Designing a minibinder against RNA polymerase subunit sigma-70

The target is RNA polymerase subunit sigma-70 from a Chitinophagaceae bacterium, possibly just one domain of it. Sigma factors guide bacterial RNA polymerase to promoters.

The site is largely helical, mixing greasy side chains with glutamines and lysines. Facing it is a 70-residue binder with three helices. Nothing here is tested at the bench: structures and effects on binding all come from a model.

Target sequence: MPTTQEQHFIQQLQTHQAIVHKVCNMYVHHVTEREDLFQEISGQAWKAFASFRGDAKFSTWLYRVAINTAVAHYRKQKRTITTITADSFPTIAQSDDTLEKQQAIAMYKAIAALPPVDKALVMLYLDDFSYADIGETLGITANNVAVKMNRLKQKLKVDSEKILETL

Starting binder: DEDEDEKDMLLSALLILLILMYDDEDSEESEEEREERREEIREKADIIARRSSDADIQSLVSLIRRRLSQ

Predicted structure:
Amino acid sequence: MPTTQEQHFIQQLQTHQAIVHKVCNMYVHHVTEREDLFQEISGQAWKAFASFRGDAKFSTWLYRVAINTAVAHYRKQKRTITTITADSFPTIAQSDDTLEKQQAIAMYKAIAALPPVDKALVMLYLDDFSYADIGETLGITANNVAVKMNRLKQKLKVDSEKILETL
Amino acid sequence: DEDEDEKDMLLSALLILLILMYDDEDSEESEEEREERREEIREKADIIARRSSDADIQSLVSLIRRRLSQ
Repeated sequence: MPTTQEQHFIQQLQTHQAIVHKVCNMYVHHVTEREDLFQEISGQAWKAFASFRGDAKFSTWLYRVAINTAVAHYRKQKRTITTITADSFPTIAQSDDTLEKQQAIAMYKAIAALPPVDKALVMLYLDDFSYADIGETLGITANNVAVKMNRLKQKLKVDSEKILETL
Repeated sequence: DEDEDEKDMLLSALLILLILMYDDEDSEESEEEREERREEIREKADIIARRSSDADIQSLVSLIRRRLSQ
């Protein structure tokens, strides 16, 4: 029998579940593992919901829970040494995909090579989060976000110029 | 393996082009300078698109082109 708090959490999770899907797509490529990670994030968010005071937006808090859970899942996956390649994504070439979905998947694949914290930084940035909101989500200051973003942009720019020169 | 490494590098290059499009915090750019920067991004994306037939690369180039027309 769900409590009032459980009903509220379920409604909030349903409203914001796109956040959880984005994180799952960033960190896990195989469909079955993605579903497992989604359920794990949902469970961790429920456990943490009792201490959520509403000081931050639910979406920002959910992103933090999702990212922390996904990083822990990545460590477990590394232990099993099961390599999930981008080949699991070719099933997405099925005809039900919209152009926007195809573009989003390509963007997730581009982000997939980044270290876990940098993945989160870029994902939030491209999702139009302010540096203040990114900092709240990641537990660092907005200034720290700005420094990290500038450093990452510089590194990626150098790397991309090397690629373009070899083409 | 080797083809996947090249694909990852090309996707990375497209990712930085996408990030640079959203770098509107330089308030001292003229409209002409901003358009030049955006055209350079389009040209680099087009170079990558001509070098690869990969569906993911083409999709990300399409995303960049769509965002540049907004």

The binder's first helix lies across the target's Ala110, Val122, Leu126 and Leu156, its second reaches Leu164, and its third meets Gln103 and Met107. Below, residues numbered up to 70 are the binder's, and higher numbers are the target's. Each design is built on, and compared with, the current lead, initially the starting binder.

Is isoleucine 16 to serine worth pursuing? Result: No, predicted binding is worse. Ile16, in the first helix, rests against the target's Leu156, Lys157 and Ser160, and with serine the model cannot place the binder reliably. A small polar group probably leaves this patch poorly covered.

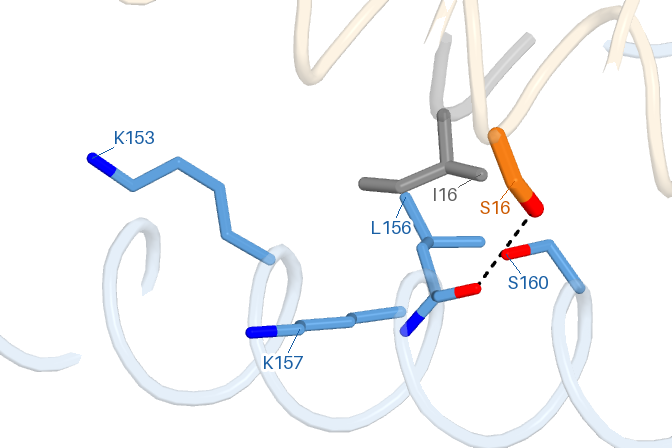
Isoleucine 16 to serine near Leu156, Lys157 and Ser160, with the old side chain gray, the new one orange and target residues blue. Here and below, any dashes link polar atoms that lie close in one sampled model; the description keeps to bonds found in a majority of the models.

How do alanine 13 to threonine and leucine 60 to valine change binding? Result: They are predicted to erode it. Ala13 sits against Ser160, while Leu60, in the third helix, touches Met107. The variant's position is uncertain. Both new residues branch close to the backbone, which suits helices poorly, but either could be responsible.

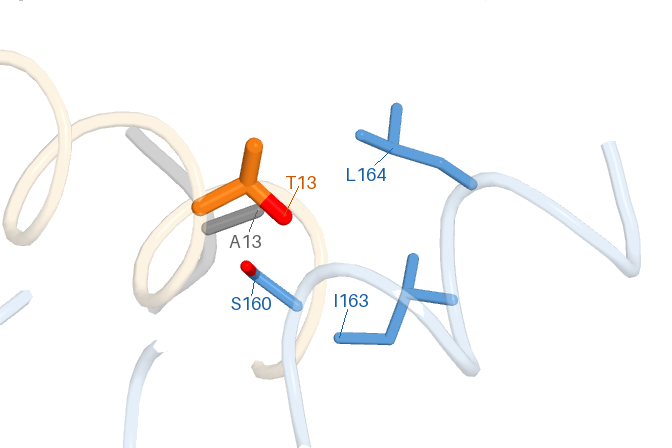
Alanine 13 to threonine, overlaid on the earlier pose, near Ser160, Ile163 and Leu164.

Would alanine 13 to phenylalanine with aspartate 23 to asparagine be an upgrade? Result: No, a predicted downgrade. No trustworthy complex emerges. A ring may not fit where alanine meets Ser160, and neutral asparagine cannot keep Asp23's salt bridge to Lys153.

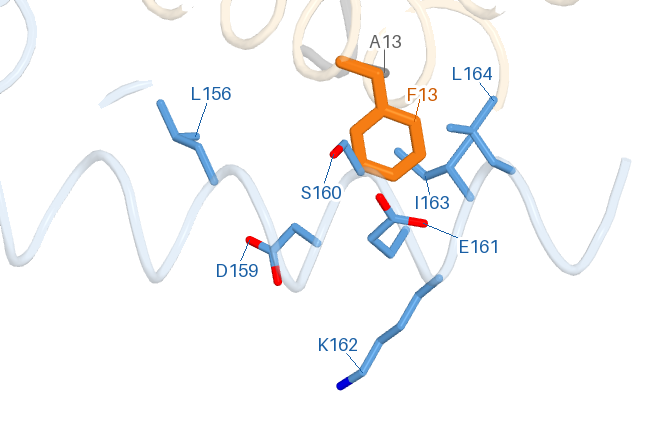
Alanine 13 to phenylalanine, overlaid on the earlier pose, near Leu156, Ser160 and Ile163.

Are glutamate 6 to methionine, tyrosine 22 to phenylalanine and aspartate 56 to asparagine favorable together? Result: Unfavorable, the model predicts. Glu6 has no lasting target contact, Tyr22 lies against Tyr125 and Leu126 with a backbone hydrogen bond to the former, and Asp56 pairs with Lys109. Losing that charge pair may matter, but the variant's placement is too doubtful to say.

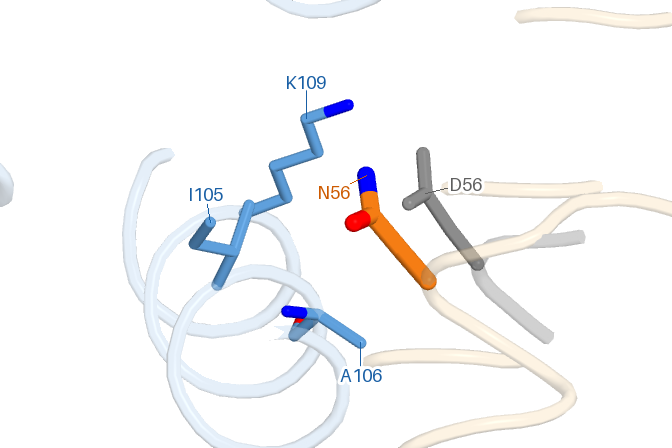
Aspartate 56 to asparagine, overlaid on the earlier pose, near Ile105, Ala106 and Lys109.

Does the binder do better with leucine 15 to methionine? Result: No, it is expected to bind worse. Leu15 occupies a hydrophobic pocket formed by Ala110, Ile111, Leu114 and Val122. Methionine is also greasy, yet gives no dependable pose, suggesting that shape matters here.

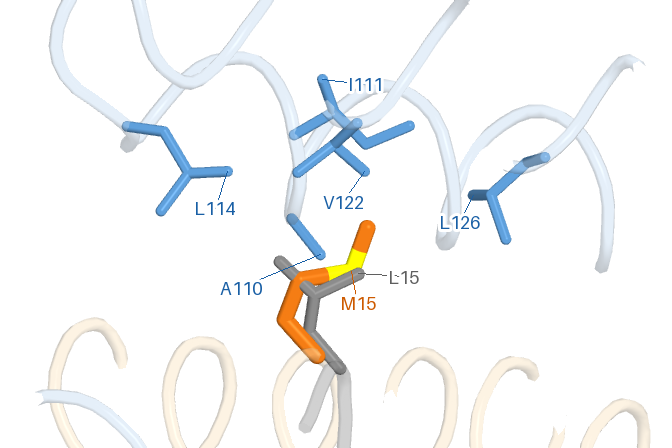
Leucine 15 to methionine among Ala110, Ile111, Leu114 and Val122.

Do methionine 9 to alanine and tyrosine 22 to lysine favor binding? Result: They strongly favor it in the prediction, and this becomes the current lead. Ala9 keeps methionine's contact with Ile163. Lys22 gives up the backbone hydrogen bond, but still lies along Tyr125 and Leu126 and adds a salt bridge to Asp128. Elsewhere, Leu60 gains Ala106, while Leu18 loses Leu126 and the bridge from Asp23 to Lys153 disappears. Lysine's greasy stem and charged tip seem well matched to this spot, though Ala9 may share the credit.

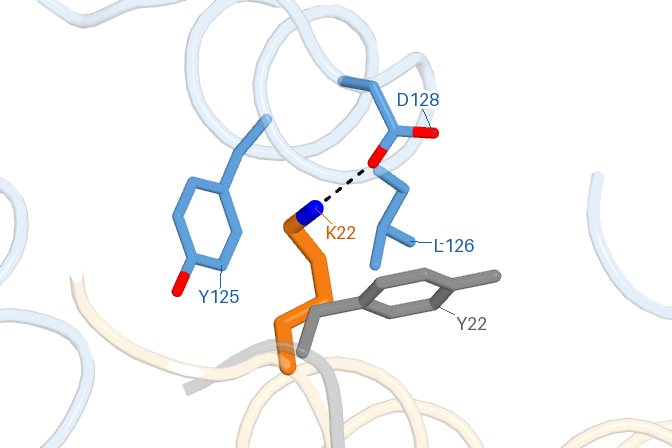
Tyrosine 22 to lysine beside Tyr125, Leu126 and Asp128.

Is alanine 9 to tryptophan with leucine 60 to tryptophan worth pursuing? Result: No, predicted binding is far worse. Ala9 touches Ile163, and Leu60 touches Ala106 and Met107. With two bulky rings the model finds no convincing arrangement, perhaps because one or both overfill the space.

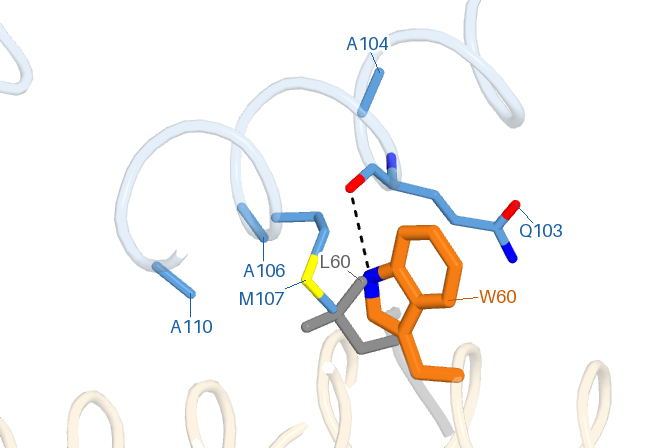
Leucine 60 to tryptophan near Gln103, Ala106 and Met107.

How does leucine 15 to isoleucine change binding? Result: It weakens predicted binding. Isoleucine keeps Ala110 and Ile111 but no longer reaches Leu114, and Leu60 loses Ala106. Like methionine, this close relative apparently fits the pocket less well than leucine.

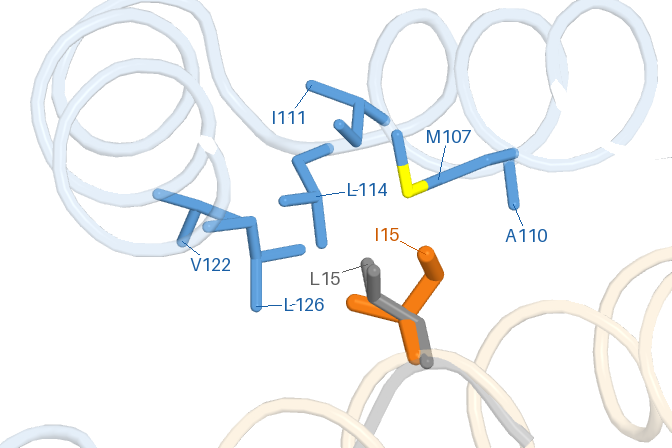
Leucine 15 to isoleucine near Ala110, Ile111 and Leu114.

Would serine 12 to leucine be an upgrade? Result: Yes, a predicted upgrade, and it is carried forward. Serine only grazes Ile163, whereas leucine nestles against Ala113, Leu114 and Leu156. Nearby, Asp8 gains Ala113, and Ile16 and Leu20 meet Lys157. The likely benefit is that a greasy side chain now fills an underused hydrophobic space.

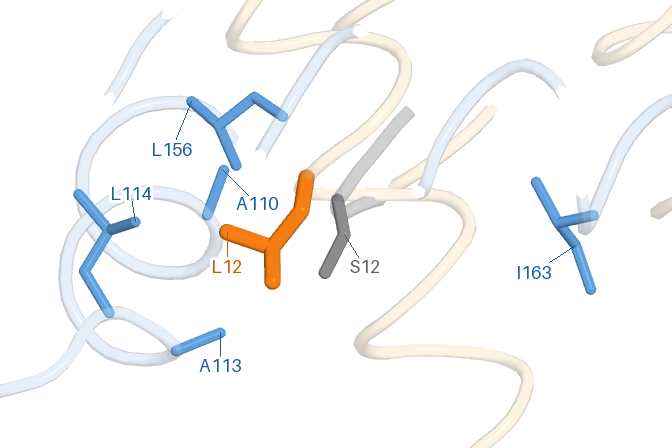
Serine 12 to leucine among Ala113, Leu114, Leu156 and Ile163.

Are glutamate 4 to glutamine, aspartate 5 to asparagine and lysine 22 to valine favorable? Result: Strongly unfavorable, according to the model. Positions 4 and 5 have little or no target contact before or after. Val22 loses all of lysine's contacts, including the Asp128 salt bridge, and the binder shifts, pulling Leu12 off Ala113. Short, uncharged valine is the natural suspect, though it is not tested alone.

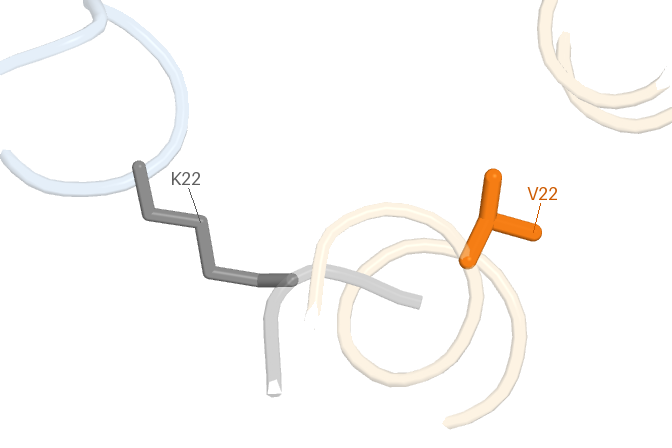
Lysine 22 to valine, with the old binder overlaid on the new pose and no target residue close enough to draw.

Does the binder do better with leucine 68 to alanine? Result: No, modelled binding is worse. Neither residue has a lasting target contact from this spot in the third helix, yet Ile19 loses Tyr125 and Lys22 lies less snugly against Asp128. The effect seems indirect, possibly through the binder's own fold.

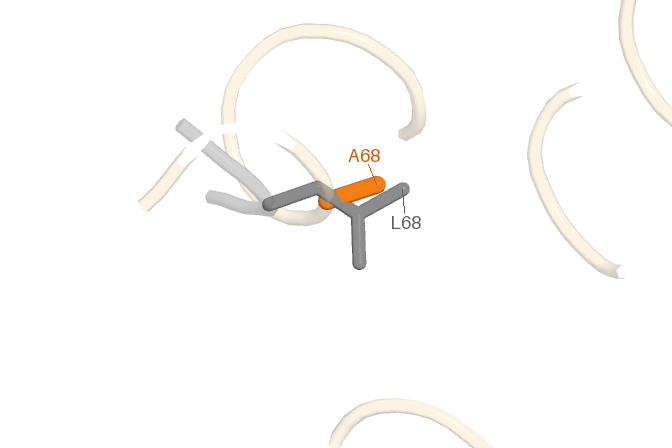
Leucine 68 to alanine, with no target residue close enough to draw.

Do aspartate 1 to serine, aspartate 8 to glutamate and serine 59 to alanine favor binding? Result: They are predicted to favor it, and all three join the current lead. Position 1 stays clear of the target, position 8 still touches Ala113, and position 59 still skims Gln102, Gln103 and Ala106. The contacts do not explain the gain, although glutamate and alanine generally suit helices better than the residues they replace.

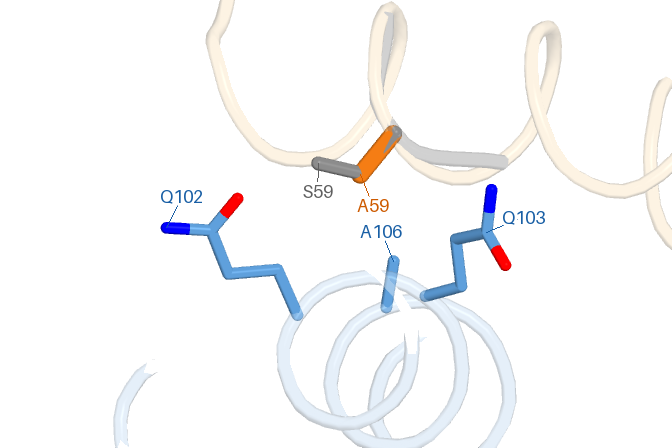
Serine 59 to alanine near Gln102, Gln103 and Ala106.

Is serine 62 to alanine worth pursuing? Result: Not for binding, which is predicted to stay about the same, so serine remains. Its hydrogen bond to Gln103 gives way to a glancing contact, while Ala59 settles against that glutamine. The bond seems dispensable, or its loss is offset.

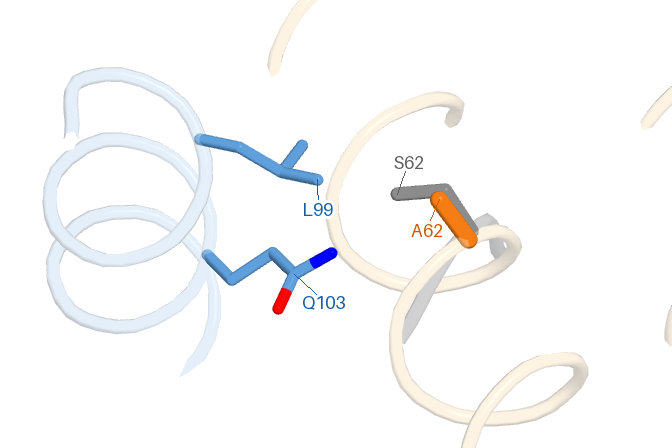
Serine 62 to alanine near Leu99 and Gln103.

How does leucine 60 to phenylalanine change binding? Result: It boosts predicted binding and enters the current lead. The ring keeps Ala106 and Met107 and extends to Ala110, while Leu18 regains Leu126. The target's small alanines plausibly leave a shallow hollow that phenylalanine covers better.

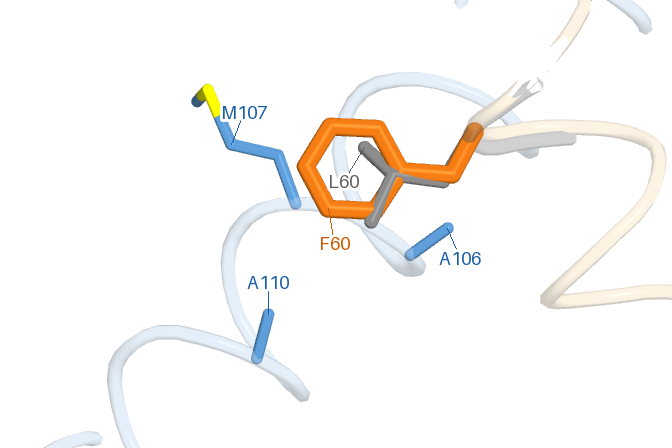
Leucine 60 to phenylalanine against Ala106, Met107 and Ala110.

Would leucine 11 to phenylalanine be an upgrade? Result: No, a large predicted downgrade. The ring keeps Ala110 and adds Ala106, but Leu12 loses Leu114 and Leu156, and Glu8 loses Ala113. New contacts with Ser160, Ile163 and Leu167 evidently do not compensate. The extra bulk may lever the first helix out of its seat.

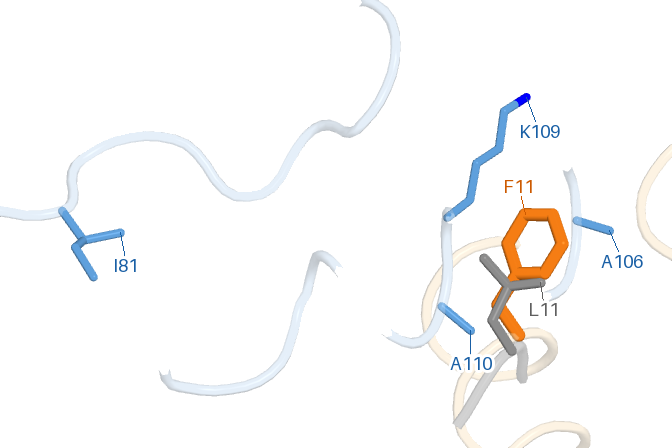
Leucine 11 to phenylalanine near Ala106, Lys109 and Ala110.

Are aspartate 26 to glutamate and phenylalanine 60 to leucine favorable? Result: Unfavorable, by prediction. Position 26 just brushes Tyr125 either way. Leu60 falls short of Ala110, Leu18 loses Leu126, and Leu63 loses Met107. This largely mirrors the earlier single substitution at 60, pointing to the missing ring.

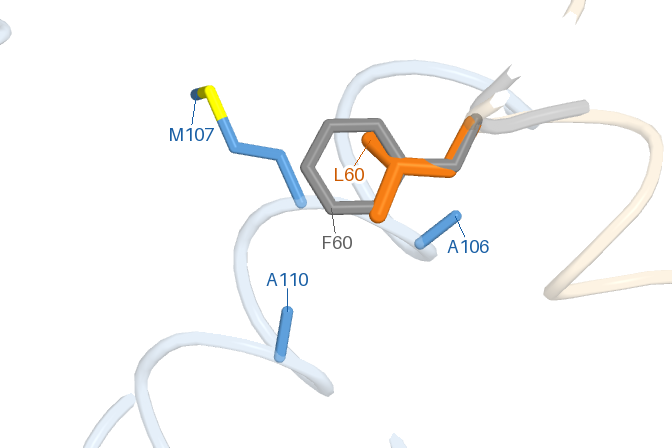
Phenylalanine 60 to leucine beside Ala106, Met107 and Ala110.

Does the binder do better with leucine 15 to alanine, isoleucine 16 to lysine and arginine 51 to proline? Result: No, it is expected to bind far worse. The model cannot settle on a complex, and each substitution could contribute. Alanine would underfill Leu15's pocket, and lysine would put positive charge beside Lys153 and Lys157. Proline could distort the second helix, where Arg51 touches Leu167 and hydrogen-bonds to Thr166.

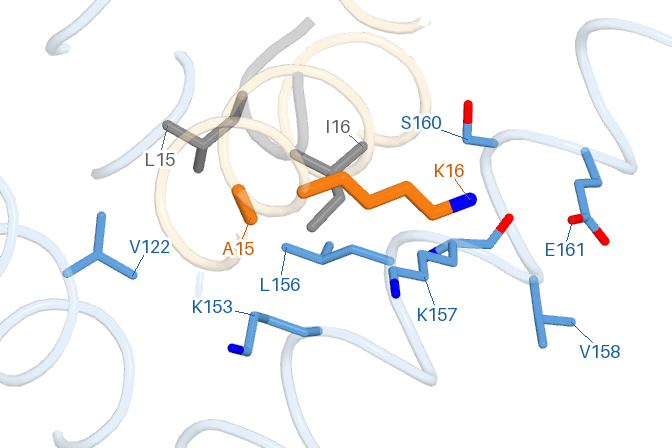
Leucine 15 to alanine and isoleucine 16 to lysine, overlaid on the earlier pose, near Val122, Lys153, Leu156 and Lys157.

Do leucine 18 to tryptophan, lysine 22 to arginine and serine 62 to proline favor binding? Result: They heavily disfavor it in the model. Trp18 keeps Leu126 but loses Met107. Arg22 trades the Asp128 salt bridge for hydrogen bonds to the backbone of Tyr125 and Phe129, and Pro62 drops the bond to Gln103. Glu25 gains contacts, but Leu12 leaves Leu114 and Leu156. Since alanine is tolerated at 62, any harm there probably comes from proline disturbing the helix.

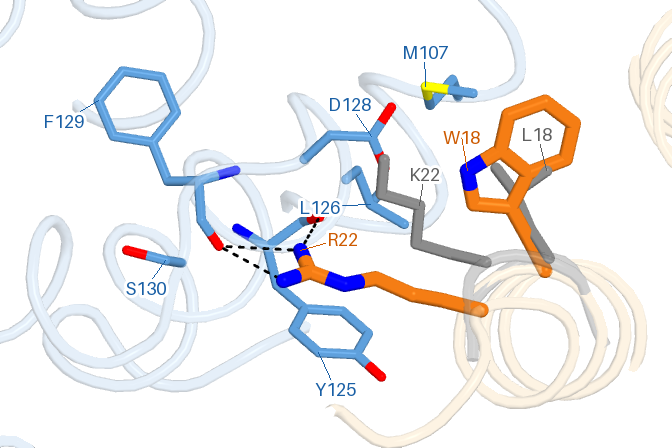
Lysine 22 to arginine and leucine 18 to tryptophan near Met107, Tyr125, Leu126 and Asp128.

Is leucine 11 to lysine with isoleucine 16 to valine worth pursuing? Result: No, predicted binding is much worse. Lys11 retains only a faint touch on Ala110 and brings positive charge near Lys109. Shorter Val16 keeps Leu156 and picks up Ser160 but loses Lys153 and Lys157, while Leu12 slips off Leu114. Either substitution could loosen the first helix.

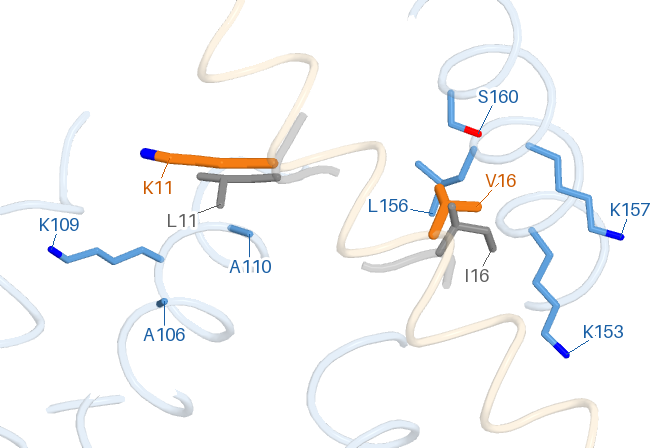
Isoleucine 16 to valine and leucine 11 to lysine near Lys109, Ala110, Lys153, Leu156 and Lys157.

The best design overall is the one completed by leucine 60 to phenylalanine. It also carries Ser1, Glu8, Ala9, Leu12, Lys22 and Ala59. Its interface is modelled with confidence, and it is predicted to bind far better than the starting binder.

Final binder: SEDEDEKEALLLALLILLILMKDDEDSEESEEEREERREEIREKADIIARRSSDADIQAFVSLIRRRLSQ

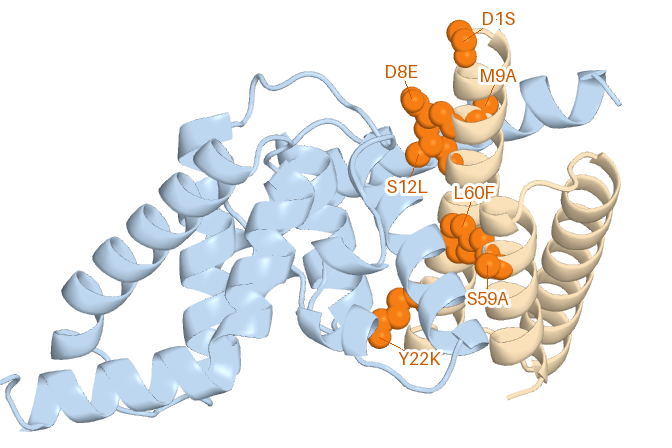
The whole final complex, with the target pale blue, the binder pale orange and side chains that differ from the start as orange spheres.

What does this target want? The predictions favor a closely fitted hydrophobic face on the binder's first helix: leucine at 11 against Ala110, leucine at 12 against Leu114 and Leu156, leucine at 15 in the pocket by Ile111 and Val122, and isoleucine at 16 against Leu156 and Lys157. On the third helix, they favor phenylalanine at 60 over Ala106, Met107 and Ala110. Lysine at 22, paired with Asp128, and alanines at 9 and 13 also look worth keeping, though the evidence comes from combined substitutions.

The predictions argue against reshaping Leu15, putting a ring at 11, shrinking Ile16 or trimming Leu68, even though it faces no target residue. Designs with added tryptophans, helical prolines or lysines near the target's own lysines also fare poorly, always alongside other changes. Above all, the model favors keeping Leu12 and Leu15 seated, since contacts gained elsewhere never make up for displacing them here.